# Side-chain swaps in a nanobody against a bacterial VOC domain-containing protein

Target, a bacterial VOC domain-containing protein: MKNAINWFEIPATDYERAKKFYNAMLGIEIADMPMPEGQYGMFPYDNDNNGVGGGLVEMEGVKPSAEGITIYLNGGDDLSAPLGRVGAAGGKVIMPKTDIGENGFMAQFLDTEGNRVALHSWN

Starting nanobody, numbered sequentially rather than by an antibody scheme: QVQLQESGGGLVQPGGSLRLSCAASGFTLSRYNMSWVRQAPGEGREWVSYIMPPIGKTYYARSVKGRFTIARDNVKNTLYLLMDSLKSDDTAVYYCARLMPTGNSEDTFDHWGQGTQVTVSS

Every structure and effect on binding described here was computationally predicted, and none was measured.

## Round 1: L99->I

The binder's L99, in CDR3, rested against target M33 and M42. Swapping it for isoleucine left the ranking essentially unchanged, and the starting design remained the current lead. I99 kept M33 but lost M42, suggesting that this position tolerated a change in hydrophobic shape.

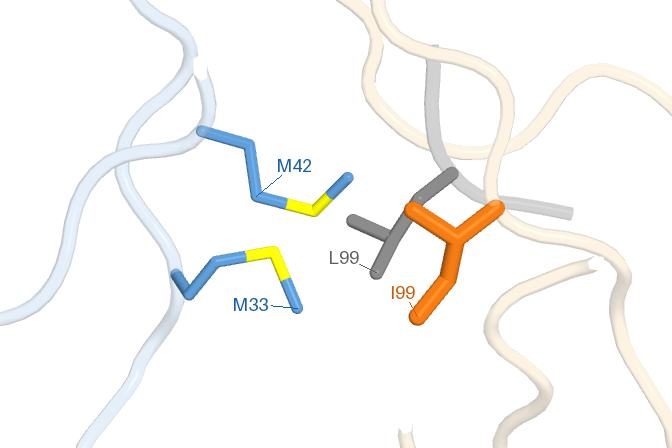
L99->I beside target M33 and M42, with the old side chain gray, the new one orange and target residues blue. Each close-up shows one of several predicted models, with close polar atoms joined by dashes; the discussion ignores those that don't recur across predictions.

## Round 2: S105->M

Methionine replaced S105, a CDR3 residue that only grazed target E29. The variant ranked level with the current lead and was set aside. M105 found no lasting partner, so its larger side chain probably had little to offer. Elsewhere, binder M52 lost contact with target M33.

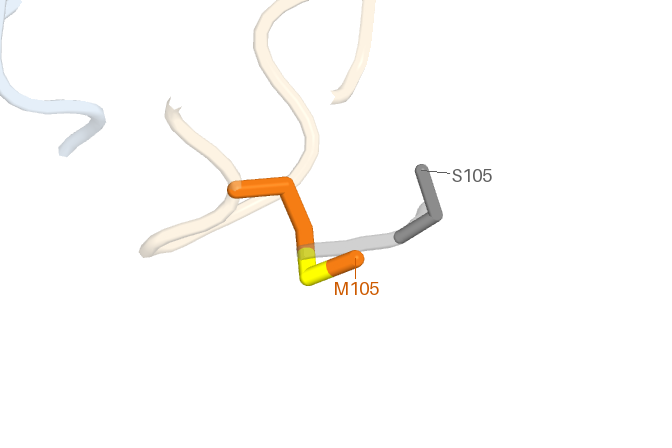
S105->M, with the old binder laid onto the new pose and no target residue near enough to draw.

## Round 3: N33->F

In CDR1, the binder's N33 lay against target M42. With phenylalanine there, the design ranked higher and became the current lead. F33 kept M42 and also reached target W7 and M33, and a nonpolar ring likely suited this hydrophobic patch better than a small amide. Binder R31 gained packing against target D48, while binder W47 and M52 lost target M35 and M33, respectively.

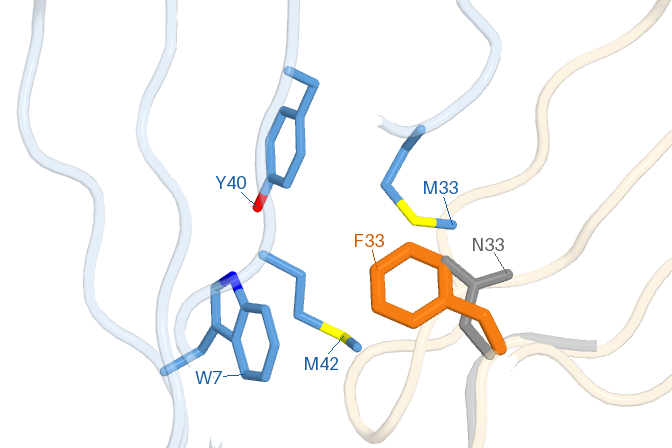
N33->F among target W7, M33, Y40 and M42.

## Round 4: Y32->V

Y32 in CDR1 leaned on the target loop residues N47 and D48 and hydrogen-bonded to D48. The valine swap ranked lower and was dropped. The model could not place this binder reliably, leaving no new contacts to read. A short, branched, nonpolar side chain plausibly fitted the polar loop poorly.

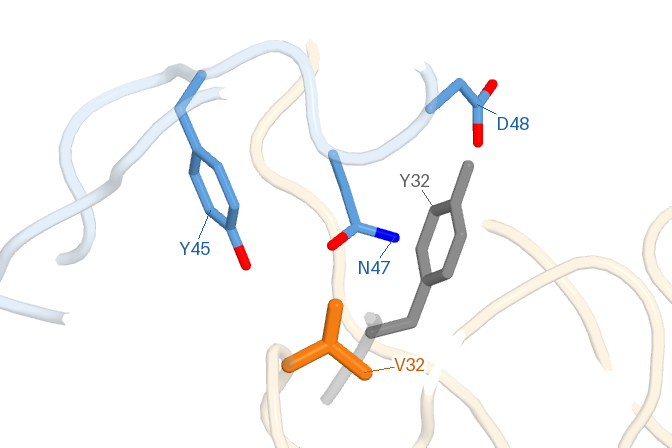
Y32->V with target Y45, N47 and D48.

## Round 5: S105->D

Binder S105, which now brushed target D32, was changed to aspartate. The ranking hardly moved, and serine stayed. D105 made no persistent contact, so its negative charge probably sat too far from the target to matter.

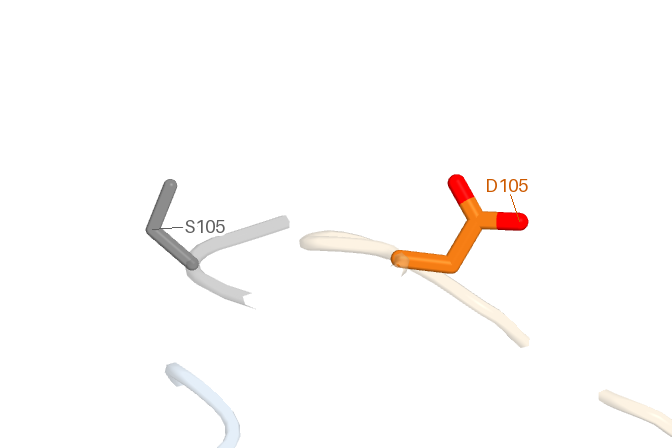
S105->D, with the old binder overlaid on the new pose and no target residue close enough to show.

## Round 6: Y32->Q and D107->M

Glutamine replaced binder Y32, the partner of target N47 and D48, and methionine replaced D107 in CDR3. D107 had touched target D32 and M33 and hydrogen-bonded to the M33 backbone. Together the swaps ranked lower, and neither was kept. The resulting pose was too uncertain to interpret. Both swaps removed a hydrogen-bonding side chain, so either could have been responsible.

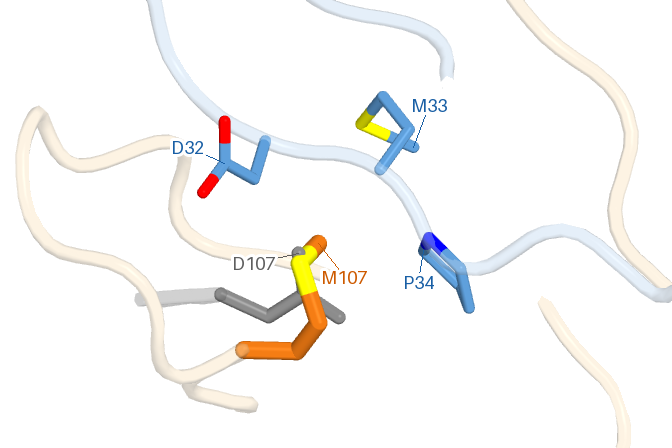
D107->M near target D32, M33 and P34.

## Round 7: Y32->T

Threonine took the place of binder Y32, removing the ring that lay along target N47 and D48 and bonded to the latter. This design ranked far lower, and the current lead stood. No dependable pose emerged. Threonine branches close to the backbone, as valine does, and its hydroxyl apparently could not make up for that shape.

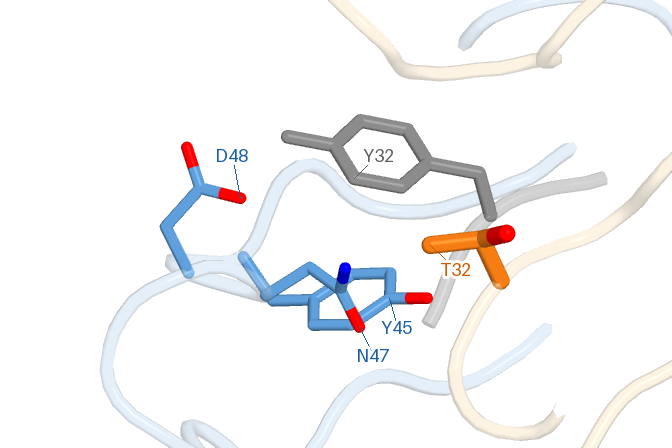
Y32->T alongside target Y45, N47 and D48.

## Round 8: R31->H and S105->Y

R31 in CDR1 became histidine, and binder S105, in marginal contact with target D32, became tyrosine. R31 had touched target N47 and D48, hydrogen-bonded to N50, and bonded through its own backbone to Y45 and N47. The pair ranked on a par with the current lead and was not carried forward. H31 still bonded to N47 and N50, while Y105 reached target P34. Histidine may have preserved enough of the polar network, though the swaps could also have offset each other.

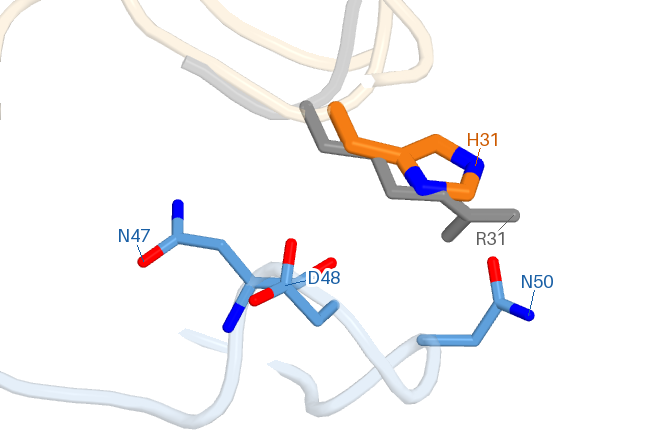
R31->H with target N47, D48 and N50.

## Round 9: Y32->Q and S105->H

This round put glutamine at binder Y32, which engaged target N47 and D48, and histidine at binder S105, which skimmed target D32. The combination ranked lower and was discarded. Its placement on the target was uncertain. Since earlier swaps at 105 had been tolerated, Q32 was the likelier cause, although it was never tested alone.

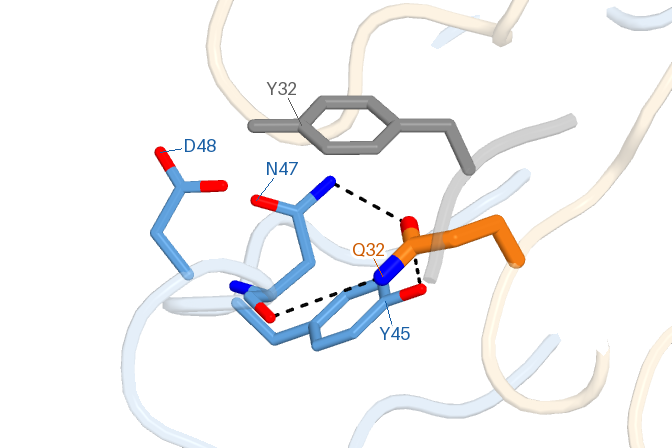
Y32->Q next to target Y45, N47 and D48.

## Round 10: Y50->W

Y50 in CDR2 sat against target M33 and P34 and hydrogen-bonded to the P34 backbone. Tryptophan ranked higher here and joined F33 in the current lead. W50 retained those interactions and extended to target M35 and Y40, and binder W47 regained M35. The swap may have helped by presenting a more hydrophobic side chain to this methionine- and proline-rich loop.

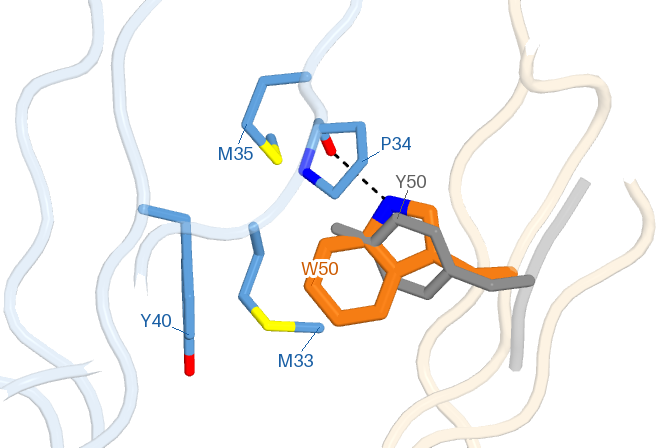
Y50->W with target M33, P34, M35 and Y40.

## Round 11: L99->V and T108->L

In CDR3, valine replaced L99, which contacted target M33 and M42, and leucine replaced T108, which scarcely reached target D32. The result ranked far higher, and both swaps entered the current lead. V99 kept both methionines, while L108 settled against target M33 and P34. That added nonpolar packing was a plausible explanation, but neither swap was isolated, so the credit belonged to the pair.

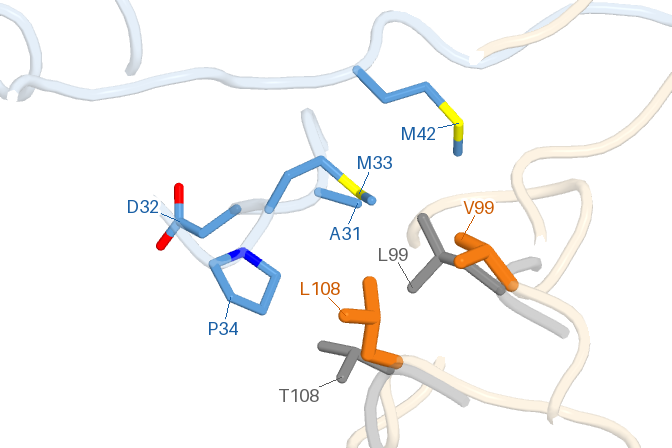
L99->V and T108->L amid target A31, D32, M33, P34 and M42.

## Round 12: N104->K

The backbone of N104 in CDR3 hydrogen-bonded to target E29. Lysine made no appreciable difference to the ranking and was not adopted. K104 lost the bond and only brushed E29. Despite their opposite charges, no salt bridge formed, and this edge of the interface seemed to contribute little.

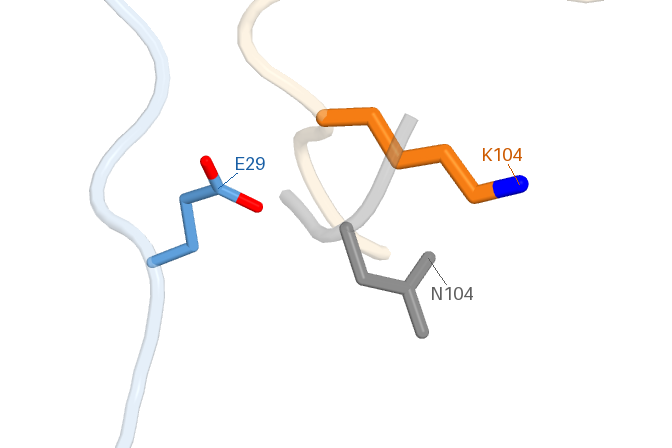
N104->K near target E29.

## Round 13: F33->W

Binder F33, nestled among target W7, M33, Y40 and M42, was enlarged to tryptophan. The design ranked lower, so phenylalanine stayed. W33 gained target M35 but gave up W7. Binder W50 and M52 also lost target Y40, and binder I55 lost W7, suggesting that the bigger ring disturbed its neighbors' packing.

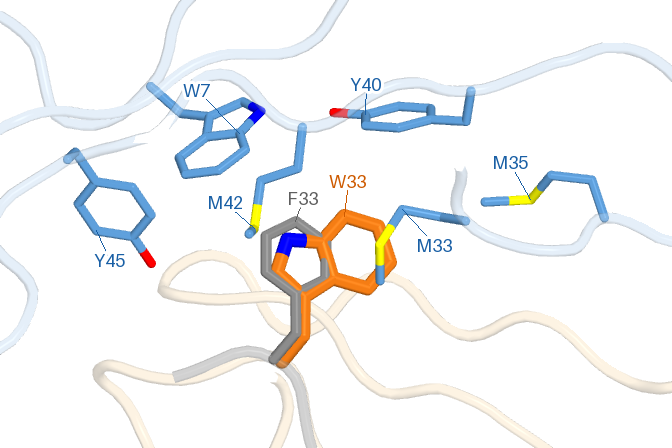
F33->W among target W7, M33, M35, Y40, M42 and Y45.

## Round 14: W50->Y and N104->S

Binder W50 went back to tyrosine, and binder N104 became serine. W50 had covered target M33, P34 and Y40 and bonded to the P34 backbone, while N104 had its backbone bond to target E29. Ranking lower, the variant left the current lead in place. Y50 held only M33 and P34, without the bond, and S104 had no stable contact. Binder V99 lost target M42, and binder P101 gained target A31. Round 10 pointed to tyrosine as the likelier cause, without ruling out serine.

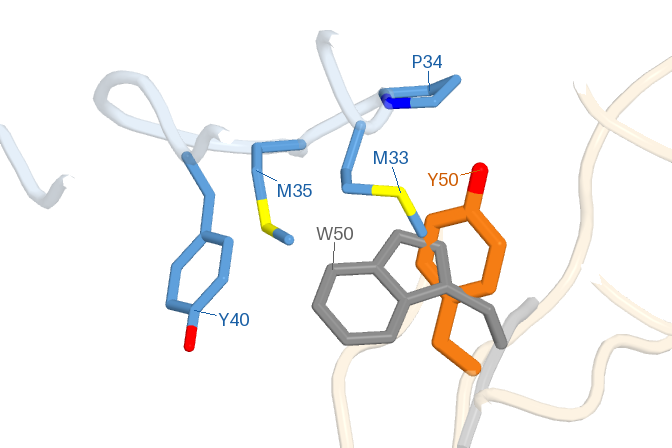
W50->Y beside target M33, P34, M35 and Y40.

## Round 15: Y32->N

Binder Y32, still lying on target N47 and D48 and bonded to D48, was swapped for asparagine. The two designs ranked about equally, and tyrosine was retained. N32 touched N47 and hydrogen-bonded to it. Binder P101 gained a backbone-to-backbone bond with target Y45, and binder W50 and P53 picked up target M35 and W7, respectively. Meanwhile, binder R31 lost its backbone bond to N47, and L108 lost target M33. The short amide may have had a geometry for this loop that valine, threonine and the longer glutamine lacked, though those were tried on an earlier lead.

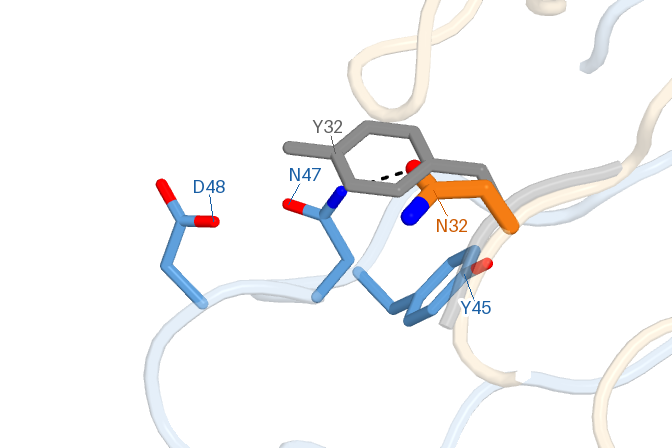
Y32->N with target Y45, N47 and D48.

## Round 16: W50->L

Leucine replaced binder W50, which contacted target M33, P34 and Y40 and bonded to the P34 backbone. The ranking held roughly steady, and tryptophan stayed. L50 touched only P34. Binder P53 and Y59 gained target W7 and P36, respectively, while binder I55 lost W7. The contacts did not explain why leucine matched tryptophan when tyrosine had not, though hydrophobic character may have mattered more than reach.

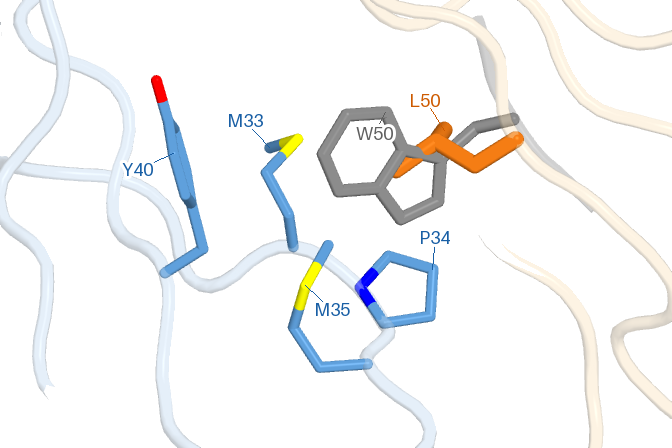
W50->L alongside target M33, P34, M35 and Y40.

## The final design: N33->F, Y50->W, L99->V and T108->L

The design from round 11 was the best overall, ranking far higher than the start with a confidently predicted interface.

Final sequence: QVQLQESGGGLVQPGGSLRLSCAASGFTLSRYFMSWVRQAPGEGREWVSWIMPPIGKTYYARSVKGRFTIARDNVKNTLYLLMDSLKSDDTAVYYCARVMPTGNSEDLFDHWGQGTQVTVSS

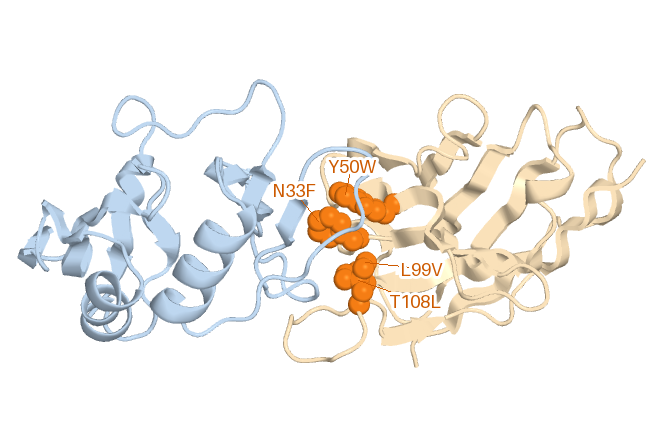
The whole final complex, with the target pale blue, the binder pale orange and side chains that differ from the start as orange spheres.

## What this target wants from a binder

The predictions favored well-fitted hydrophobic cover over target W7, M33, P34, Y40 and M42. At binder position 33, phenylalanine did better than either the smaller asparagine or the bulkier tryptophan. Position 50 favored tryptophan over tyrosine, with leucine about as good as tryptophan. In CDR3, the aliphatic pair V99 and L108 gave the largest predicted gain. Binder W47, M52 and Y59 added packing, and R62 formed a salt bridge with target E37, but none of these was varied.

At the target's polar N47, D48 and N50, the predictions favored hydrogen-bonding partners in CDR1: arginine or possibly histidine at 31, and tyrosine or asparagine at 32. Single swaps at binder 104 and 105 brought no benefit. The choices to avoid were tryptophan at 33 and, at 32, valine, probably glutamine and above all threonine.